The target was a glyoxalase-like domain-containing protein from Actinomycetes.

Target sequence: MARLKDVVFDCRHPASLARFWAAALDGYRIAPYDGTEPFDPEDDPTVLVEGGSPRLWFQLVPESKIVKNRVHLDVRCDDLDAESRRLTALGARVVEYVEDWIVMADPEGNEFCLQGP

Starting antibody Fv, with heavy (HC) and light (LC) chains each numbered sequentially: VH: QVQLVQSGAEVKKPGASVKVSCKASGYTLNLLVSHWVRQAPGQGLEWMGYINLPSDSTKYAQNFQDRVTMTRDTSISTAYMELSRLRSDDTAVYYCARDELISLRLIPLPYWGQGTTVTVSS VL: DIVMSQSPSSLSASVGDRVTITCKSSQSLRWYSEDLYRLAWYQQKPGKSPKLLIYWHSNRASGVPDRFSGSGSGTDFTLTISSLQPEDFATYYCQQFRGIYTFGQGTKLEIK

Co-folded model of the target and the binder:
């Protein structure tokens, strides 16, 4: 049986996008190269964000995003309005308000759904 | 089949600038970071810096930080390195080289240009 | 920055000899918690560009003969040539690729 291990983001700015998601997700952090901390991946073309399951990888690709993603993350928060503002301050943007959740985009335009408790 | 072809040899006077080009051909989609490495006569390899081709972000070695500029023109698959305020000890062969990124694994500098000799003399 | 130190700076050997070149980094080159290290080896012949031999401390690059092997861990690494051939007389460089790149000073391998 296959087991889900990692989710990989293809991106133009792996380190920058990794910093966003590490700050956005509770318990996640940028993994250091040698297992020691603290660590700044600077402009590394491949970056790991760990601390949860699945782990998140960010890898450099030449192409830009052109159409909406066919896969997206759903993330929970305690206060939808407050968390939306926090994520926007980190570089996300609101795409659409839906009755029970907010569709957001990360700094590279990857859509995700922010949901309350 | 990947080839990195650099611009020709240059002779410069102290205080001038030099700009070396490096054109990539063949299958280059995974060759996303371009590095520059120089080698003075009889000396070892000295890393100068890189440019991230998709993002245009650069990182320079500390001793070149104030004199080197790396740029690219993705429409013609070409990277550039410019070194200003040349001195006689900048006489060297200047190489471009590229990383290859395959499925999260970086292969460091599998492809090198032929080198560009820059001679700085009065 | 991570300083790379090679030893020896030069050596003389005969065809058929087994040779080893060592490389030390000033910091661990370990990739995360994996048993992989951000270290590469290059061969350079006079008047030619460097050629990648080994990456991720022990992986041979495409087209590299199996007499070349890399080993090591942490900060200590070795390039081994098990049976030296005439075309192997060259200068060898180790290089770390953790962030910025730094090269060892090189090891010149000469025919005895």
């Amino acid at each position: 049986m296959a087991r889900l291990k990692d989710v990989v983001f293809d991106c133009r700015h792996p380190a920058s996008l990794a910093r966003f998601w590490a700050a956005a997700l509770d318990g996640y952090r940028i993994a250091p190269y040698d297992g020691t901390e603290p660590f700044d991946p600077e402009d590394d073309p491949t970056v790991l964000v760990e601390g949860g399951s699945p782990r998140l990888w960010f890898q450099l690709v030449p192409e830009s995003k052109i159409v909406k993603n066919r896969v997206h993350l759903d993330v929970r928060c305690d206060d939808l309005d407050a968390e939306s503002r926090r994520l926007t301050a980190l570089g996300a943007r609101v795409v659409e308000y839906v009755e029970d959740w907010i569709v957001m985009a990360d700094p590279e335009g990857n859509e995700f759904c922010l949901q309350g408790p | 089949q990947v080839q990195l072809v650099q611009s020709g040899a240059e002779v410069k006077k102290p205080g001038a600038s030099v700009k070396v080009s490096c054109k990539a051909s063949g299958y280059t989609l995974n060759l996303l970071v371009s590095h520059w490495v120089r080698q003075a006569p009889g000396q070892g390899l000295e890393w100068m810096g890189y440019i991230n081709l998709p993002s245009d972000s650069t990182k320079y070695a500390q001793n070149f930080q104030d004199r080197v500029t790396m740029t690219r023109d993705t429409s013609i698959s070409t990277a550039y390195m410019e070194l200003s305020r040349l001195r006689s000890d900048d006489t060297a062969v200047y190489y471009c080289a590229r990383d290859e990124l395959i499925s999260l694994r970086l292969i460091p500098l599998p492809y090198w240009g032929q080198g560009t000799t820059v001679t700085v003399s009065s | 920055d991570i300083v790379m130190s090679q030893s020896p700076s030069s050596l003389s050997a005969s065809v058929g000899d087994r040779v080893t070149i060592t490389c030390k980094s000033s910091q661990s080159l370990r990739w995360y918690s994996e048993d992989l290290y951000r270290l590469a080896w290059y061969q350079q012949k006079p008047g030619k560009s460097p050629k990648l031999l080994i990456y991720w401390h022990s992986n041979r690059a495409s087209g590299v003969p199996d007499r070349f092997s890399g080993s090591g861990s942490g900060t200590d690494f070795t390039l081994t040539i098990s049976s030296l051939q005439p075309e192997d007389f060259a200068t060898y460089y180790c290089q770390q690729f953790r962030g910025i790149y730094t090269f060892g000073q090189g090891t010149k391998l000469e025919i005895k």

All structures and binding effects described here were computed, and none was measured.

The first variant, HC L104F in CDR-H3, was disfavored by the calculation. Leu104 had rested against the target's strand residues Val8, Trp57 and Gln59, with a backbone hydrogen bond to Gln59. The phenylalanine variant could not be placed with confidence, so a poor fit of the larger ring was only a possible explanation.

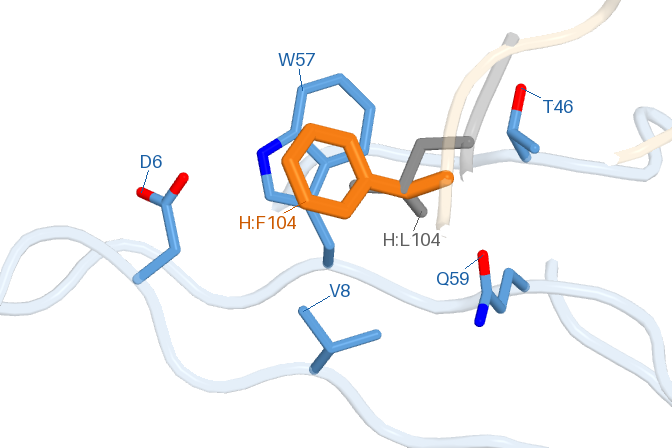
HC L104F beside target Val8, Trp57 and Gln59, with the old side chain in gray, the new one in orange and target residues in blue. Each close-up shows one of several predicted models, with close polar atoms joined by dashes; some don't hold up in repeat predictions, and the text doesn't count them.

HC L32Y, in CDR-H1, gave a predicted loss. The leucine had lain against target Leu60, Val61 and Pro62, a nonpolar stretch well suited to an aliphatic side chain. Tyrosine added bulk and a hydroxyl, but no reliable model emerged to show whether either was responsible.

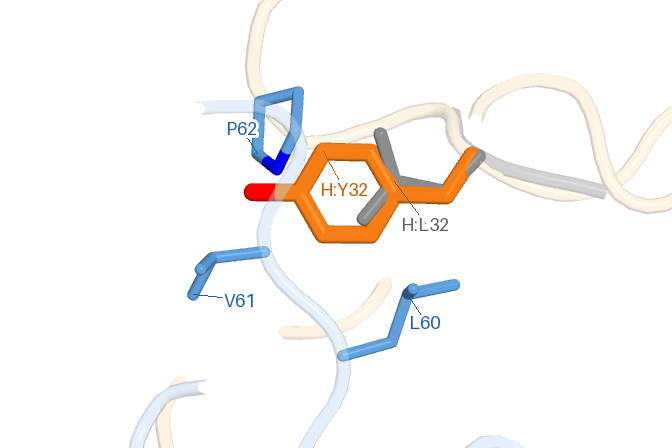
HC L32Y with target Leu60, Val61 and Pro62.

HC L104W underperformed in silico. As with phenylalanine, the binding geometry was uncertain, leaving the fate of the contacts with target Val8, Trp57 and Gln59 unknown. Together, the two results suggested limited room for large aromatic rings.

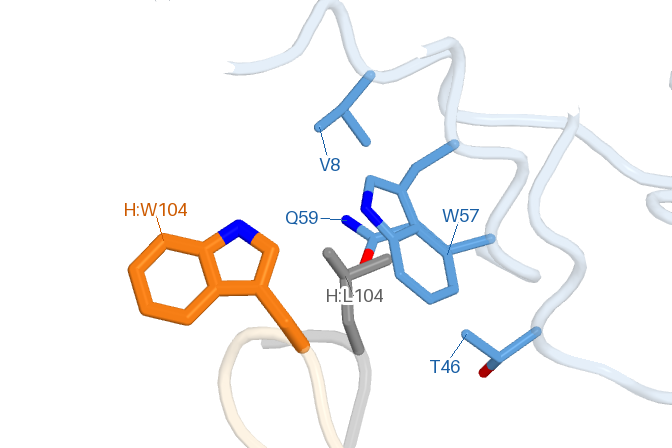
HC L104W with target Val8, Thr46, Trp57 and Gln59.

With HC S103G, predicted binding was essentially unchanged. Serine and glycine both only grazed target Gln59, so removing the side chain cost little direct contact. Neighboring HC Leu104 lost its backbone hydrogen bond to Gln59 without an evident penalty. The starting design remained the parent sequence.

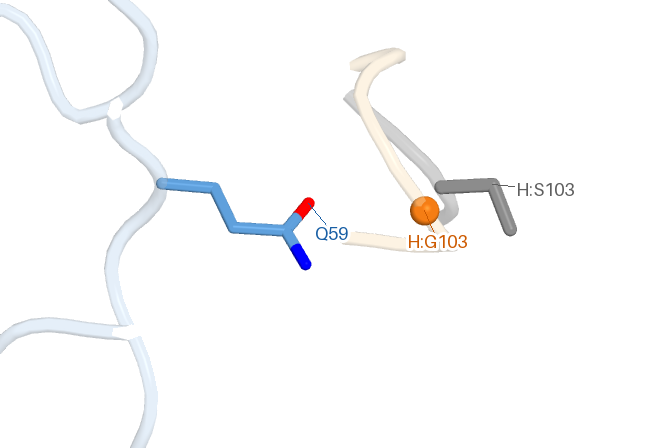
HC S103G near target Gln59.

HC P54V, in CDR-H2, produced a predicted gain and was carried forward. Valine kept proline's packing against target Arg12 and Leu60, although the backbone hydrogen bond to Arg12 disappeared. HC Asn52 also drew away from target Leu60, and HC Ser55 from target His13. These losses did not explain the gain; possibly a branched side chain, free of proline's backbone constraint, sat more comfortably on this surface.

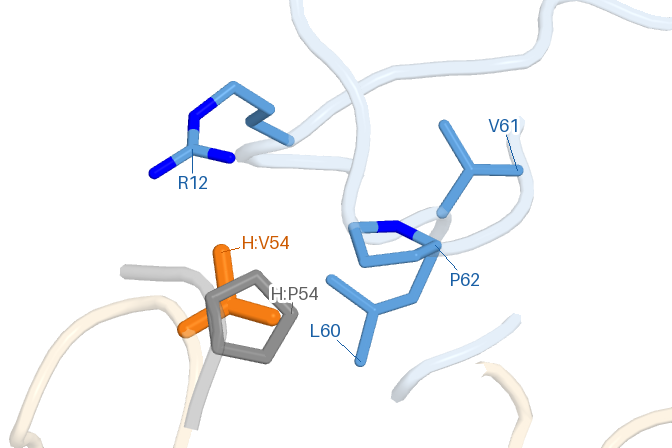
HC P54V with target Arg12, Leu60, Val61 and Pro62.

On the new parent sequence, HC L104H was neutral in the calculation and was not kept. Histidine preserved leucine's contacts with target Val8, Trp57 and Gln59 and added a hydrogen bond to Trp57. Elsewhere, HC Val33 met target Pro45, and LC Trp31 met target Tyr33. The site thus appeared to accept a small polar ring, though the extra contacts brought no net advantage.

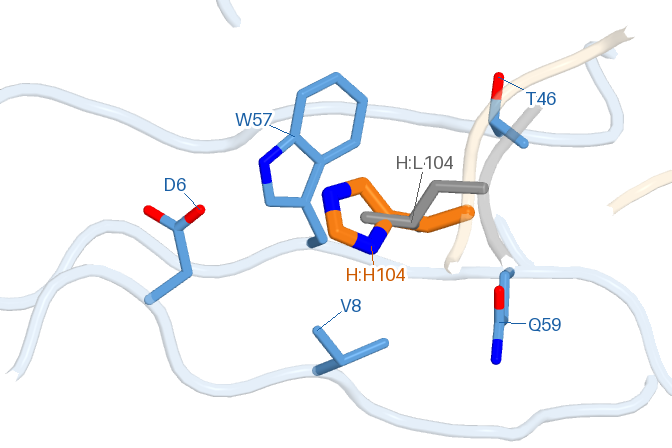
HC L104H with target Val8, Trp57 and Gln59.

HC L104D was expected to hurt binding. Aspartate still touched target Trp57 and held the backbone hydrogen bond to Gln59, but it gave up packing against Val8 and Gln59 and brought a negative charge close to target Asp6. HC Ser103 gained a backbone hydrogen bond to Gln59, while HC Leu101 lost contact with target Thr46. Charge repulsion and reduced nonpolar contact were the likely costs.

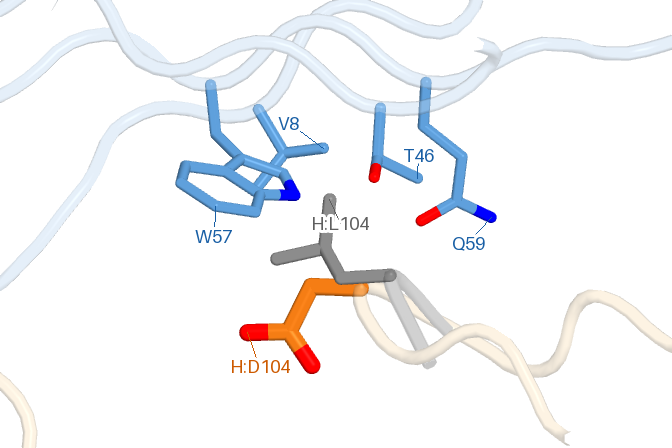
HC L104D with target Val8, Thr46, Trp57 and Gln59.

The CDR-H2 mutation HC S57T made little difference in silico. Serine's hydrogen bond to target Asp43 gave way to packing by threonine against the same residue, and LC Ser28 stopped packing against target Asp34. The trade appeared roughly even, and serine stayed.

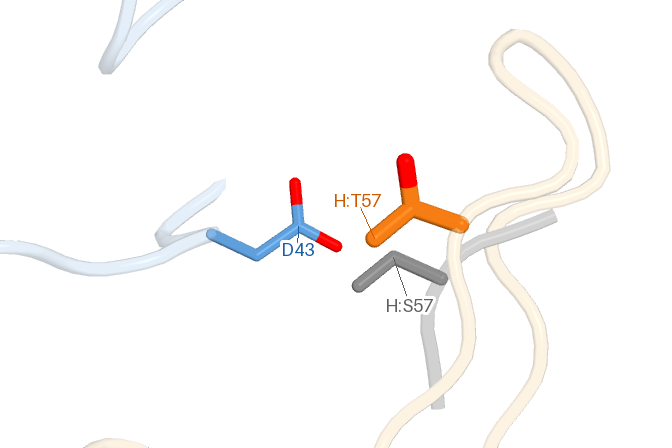
HC S57T next to target Asp43.

Predicted binding was reduced by HC V54A. Alanine recovered the backbone hydrogen bond to target Arg12 that proline had made, but no longer packed against Arg12 or Leu60. Packing between LC Ser28 and target Asp34 was also lost. Since valine outperformed both residues that formed the bond, side-chain fit seemed to matter more at this position.

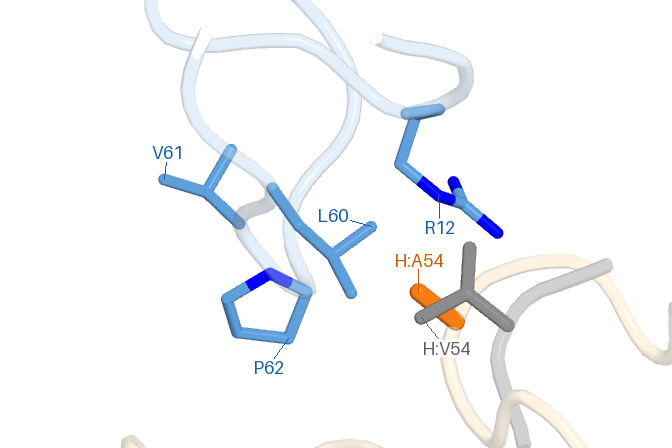
HC V54A with target Arg12 and Leu60.

LC S28Y, in CDR-L1, brought neither a predicted gain nor a loss. Serine had touched and hydrogen-bonded to target Asp34, which tyrosine only brushed. HC Leu104 picked up packing and a backbone hydrogen bond with target Thr46, while HC Tyr50 lost contact with target Asp43. These shifts may have balanced out, and the mutation was set aside.

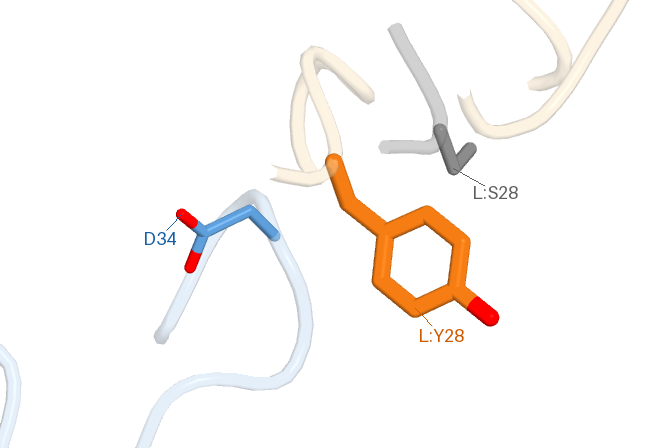
LC S28Y near target Asp34.

The calculation disfavored HC N52I in CDR-H2. Asparagine had been at the edge of contact with target Asp43 and Leu60. Isoleucine settled against Asp43, and HC Val54 lost its contact with target Arg12. A nonpolar group is a poor partner for a carboxylate, and either that mismatch or the disturbance at Val54 could have accounted for the result.

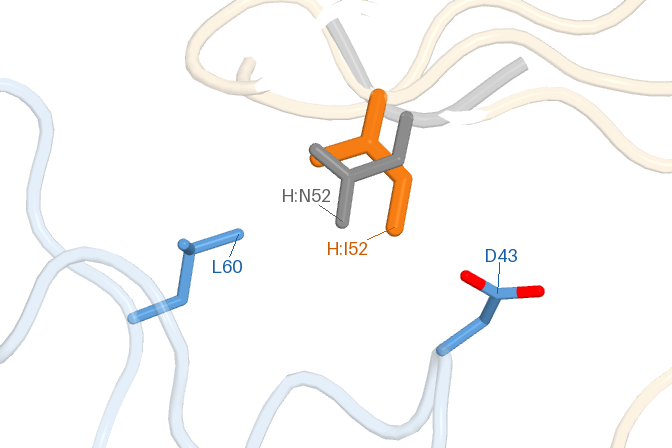
HC N52I with target Asp43 and Leu60.

HC S103D outperformed the parent sequence in silico and was retained alongside P54V. Like serine, aspartate made only marginal contact with target Gln59. The differences lay in CDR-H2, where HC Asn52 gained a hydrogen bond to target Asp43 and HC Tyr50 stopped packing against it. The benefit may have been indirect, as the mutated residue's own contacts did not account for it.

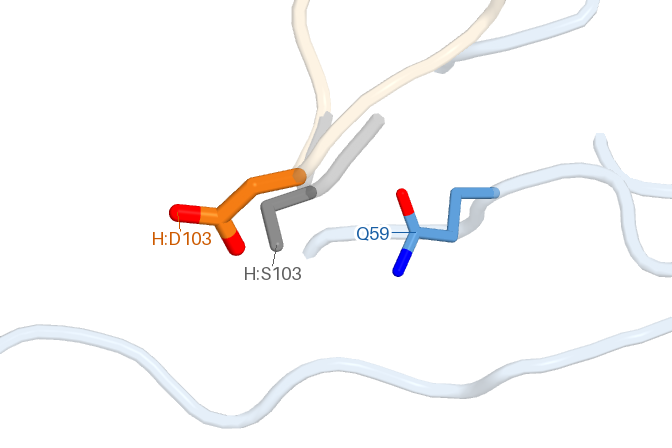
HC S103D near target Gln59.

HC V33F, in CDR-H1, improved predicted binding and joined the parent sequence. Valine had scarcely reached target Leu60, whereas phenylalanine lay against Asp43, Pro45 and Leu60. HC Tyr50 now touched and hydrogen-bonded to Asp43, and HC Val54 reached target Pro62. Contacts were lost between HC Leu101 and target Thr46, and between LC Tyr32 and target Pro32. The ring probably filled space that valine had left open between the target's acidic loop and Leu60.

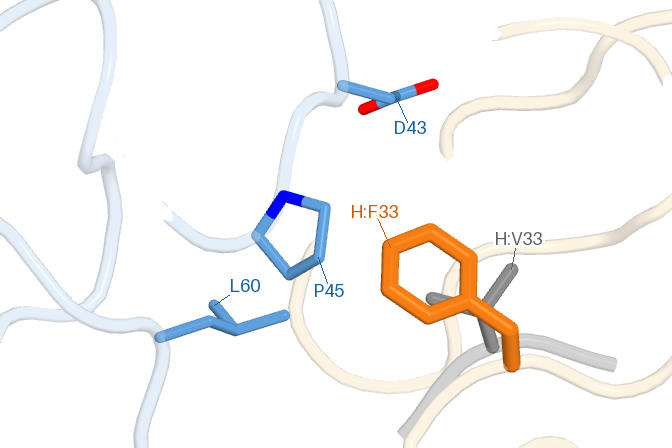
HC V33F with target Asp43, Pro45 and Leu60.

A predicted loss followed HC L101T in CDR-H3. Leucine had rested on target Leu60, but the shorter, more polar threonine merely skimmed Gln59, and HC Leu106 lost contact with target Pro45. Thinner hydrophobic coverage was the likely cause, and leucine was kept.

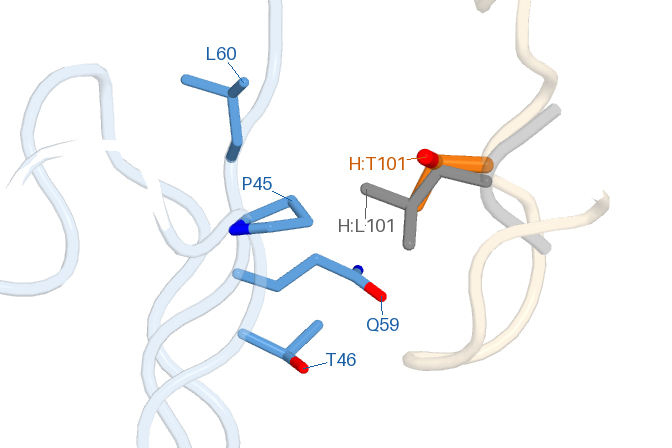
HC L101T with target Pro45, Gln59 and Leu60.

The best design overall was HC V33F/P54V/S103D. It far outperformed the starting design in silico, and its interface was modelled with moderate confidence.

Final sequence: VH: QVQLVQSGAEVKKPGASVKVSCKASGYTLNLLFSHWVRQAPGQGLEWMGYINLVSDSTKYAQNFQDRVTMTRDTSISTAYMELSRLRSDDTAVYYCARDELIDLRLIPLPYWGQGTTVTVSS VL: DIVMSQSPSSLSASVGDRVTITCKSSQSLRWYSEDLYRLAWYQQKPGKSPKLLIYWHSNRASGVPDRFSGSGSGTDFTLTISSLQPEDFATYYCQQFRGIYTFGQGTKLEIK

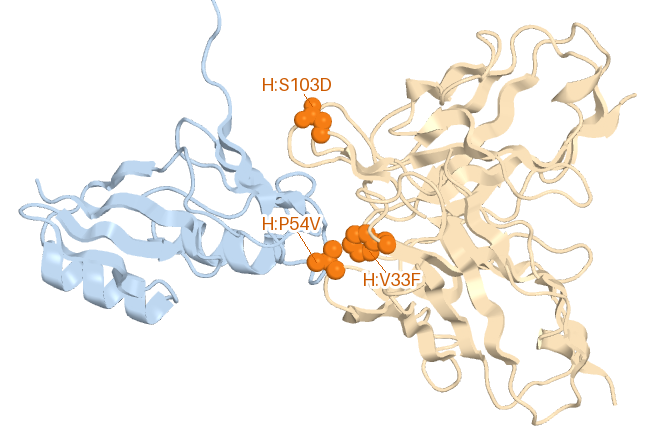
The final complex, with the target in pale blue, the binder in pale orange and the side chains of HC V33F/P54V/S103D as orange spheres.

Taken together, the predictions favored nonpolar coverage around target Leu60: leucine at HC 32 and 101, phenylalanine at HC 33 and valine at HC 54. Against target Val8, Trp57 and Gln59, they favored a medium-sized residue at HC 104, with leucine and histidine about equal. Aspartate was preferred at HC 103 for reasons that remained unclear.

In the final model, HC Tyr50, Asn52 and Ser57 offered hydrogen bonds to target Asp43. LC Trp31 and Tyr32 lay against target Trp57, while LC Glu34 and Arg38 formed salt bridges with target Arg55 and Asp44, respectively, although these LC positions were never varied. The calculations argued against large aromatics or a negative charge at HC 104, tyrosine at HC 32, isoleucine at HC 52, and shortening the side chains at HC 54 or 101.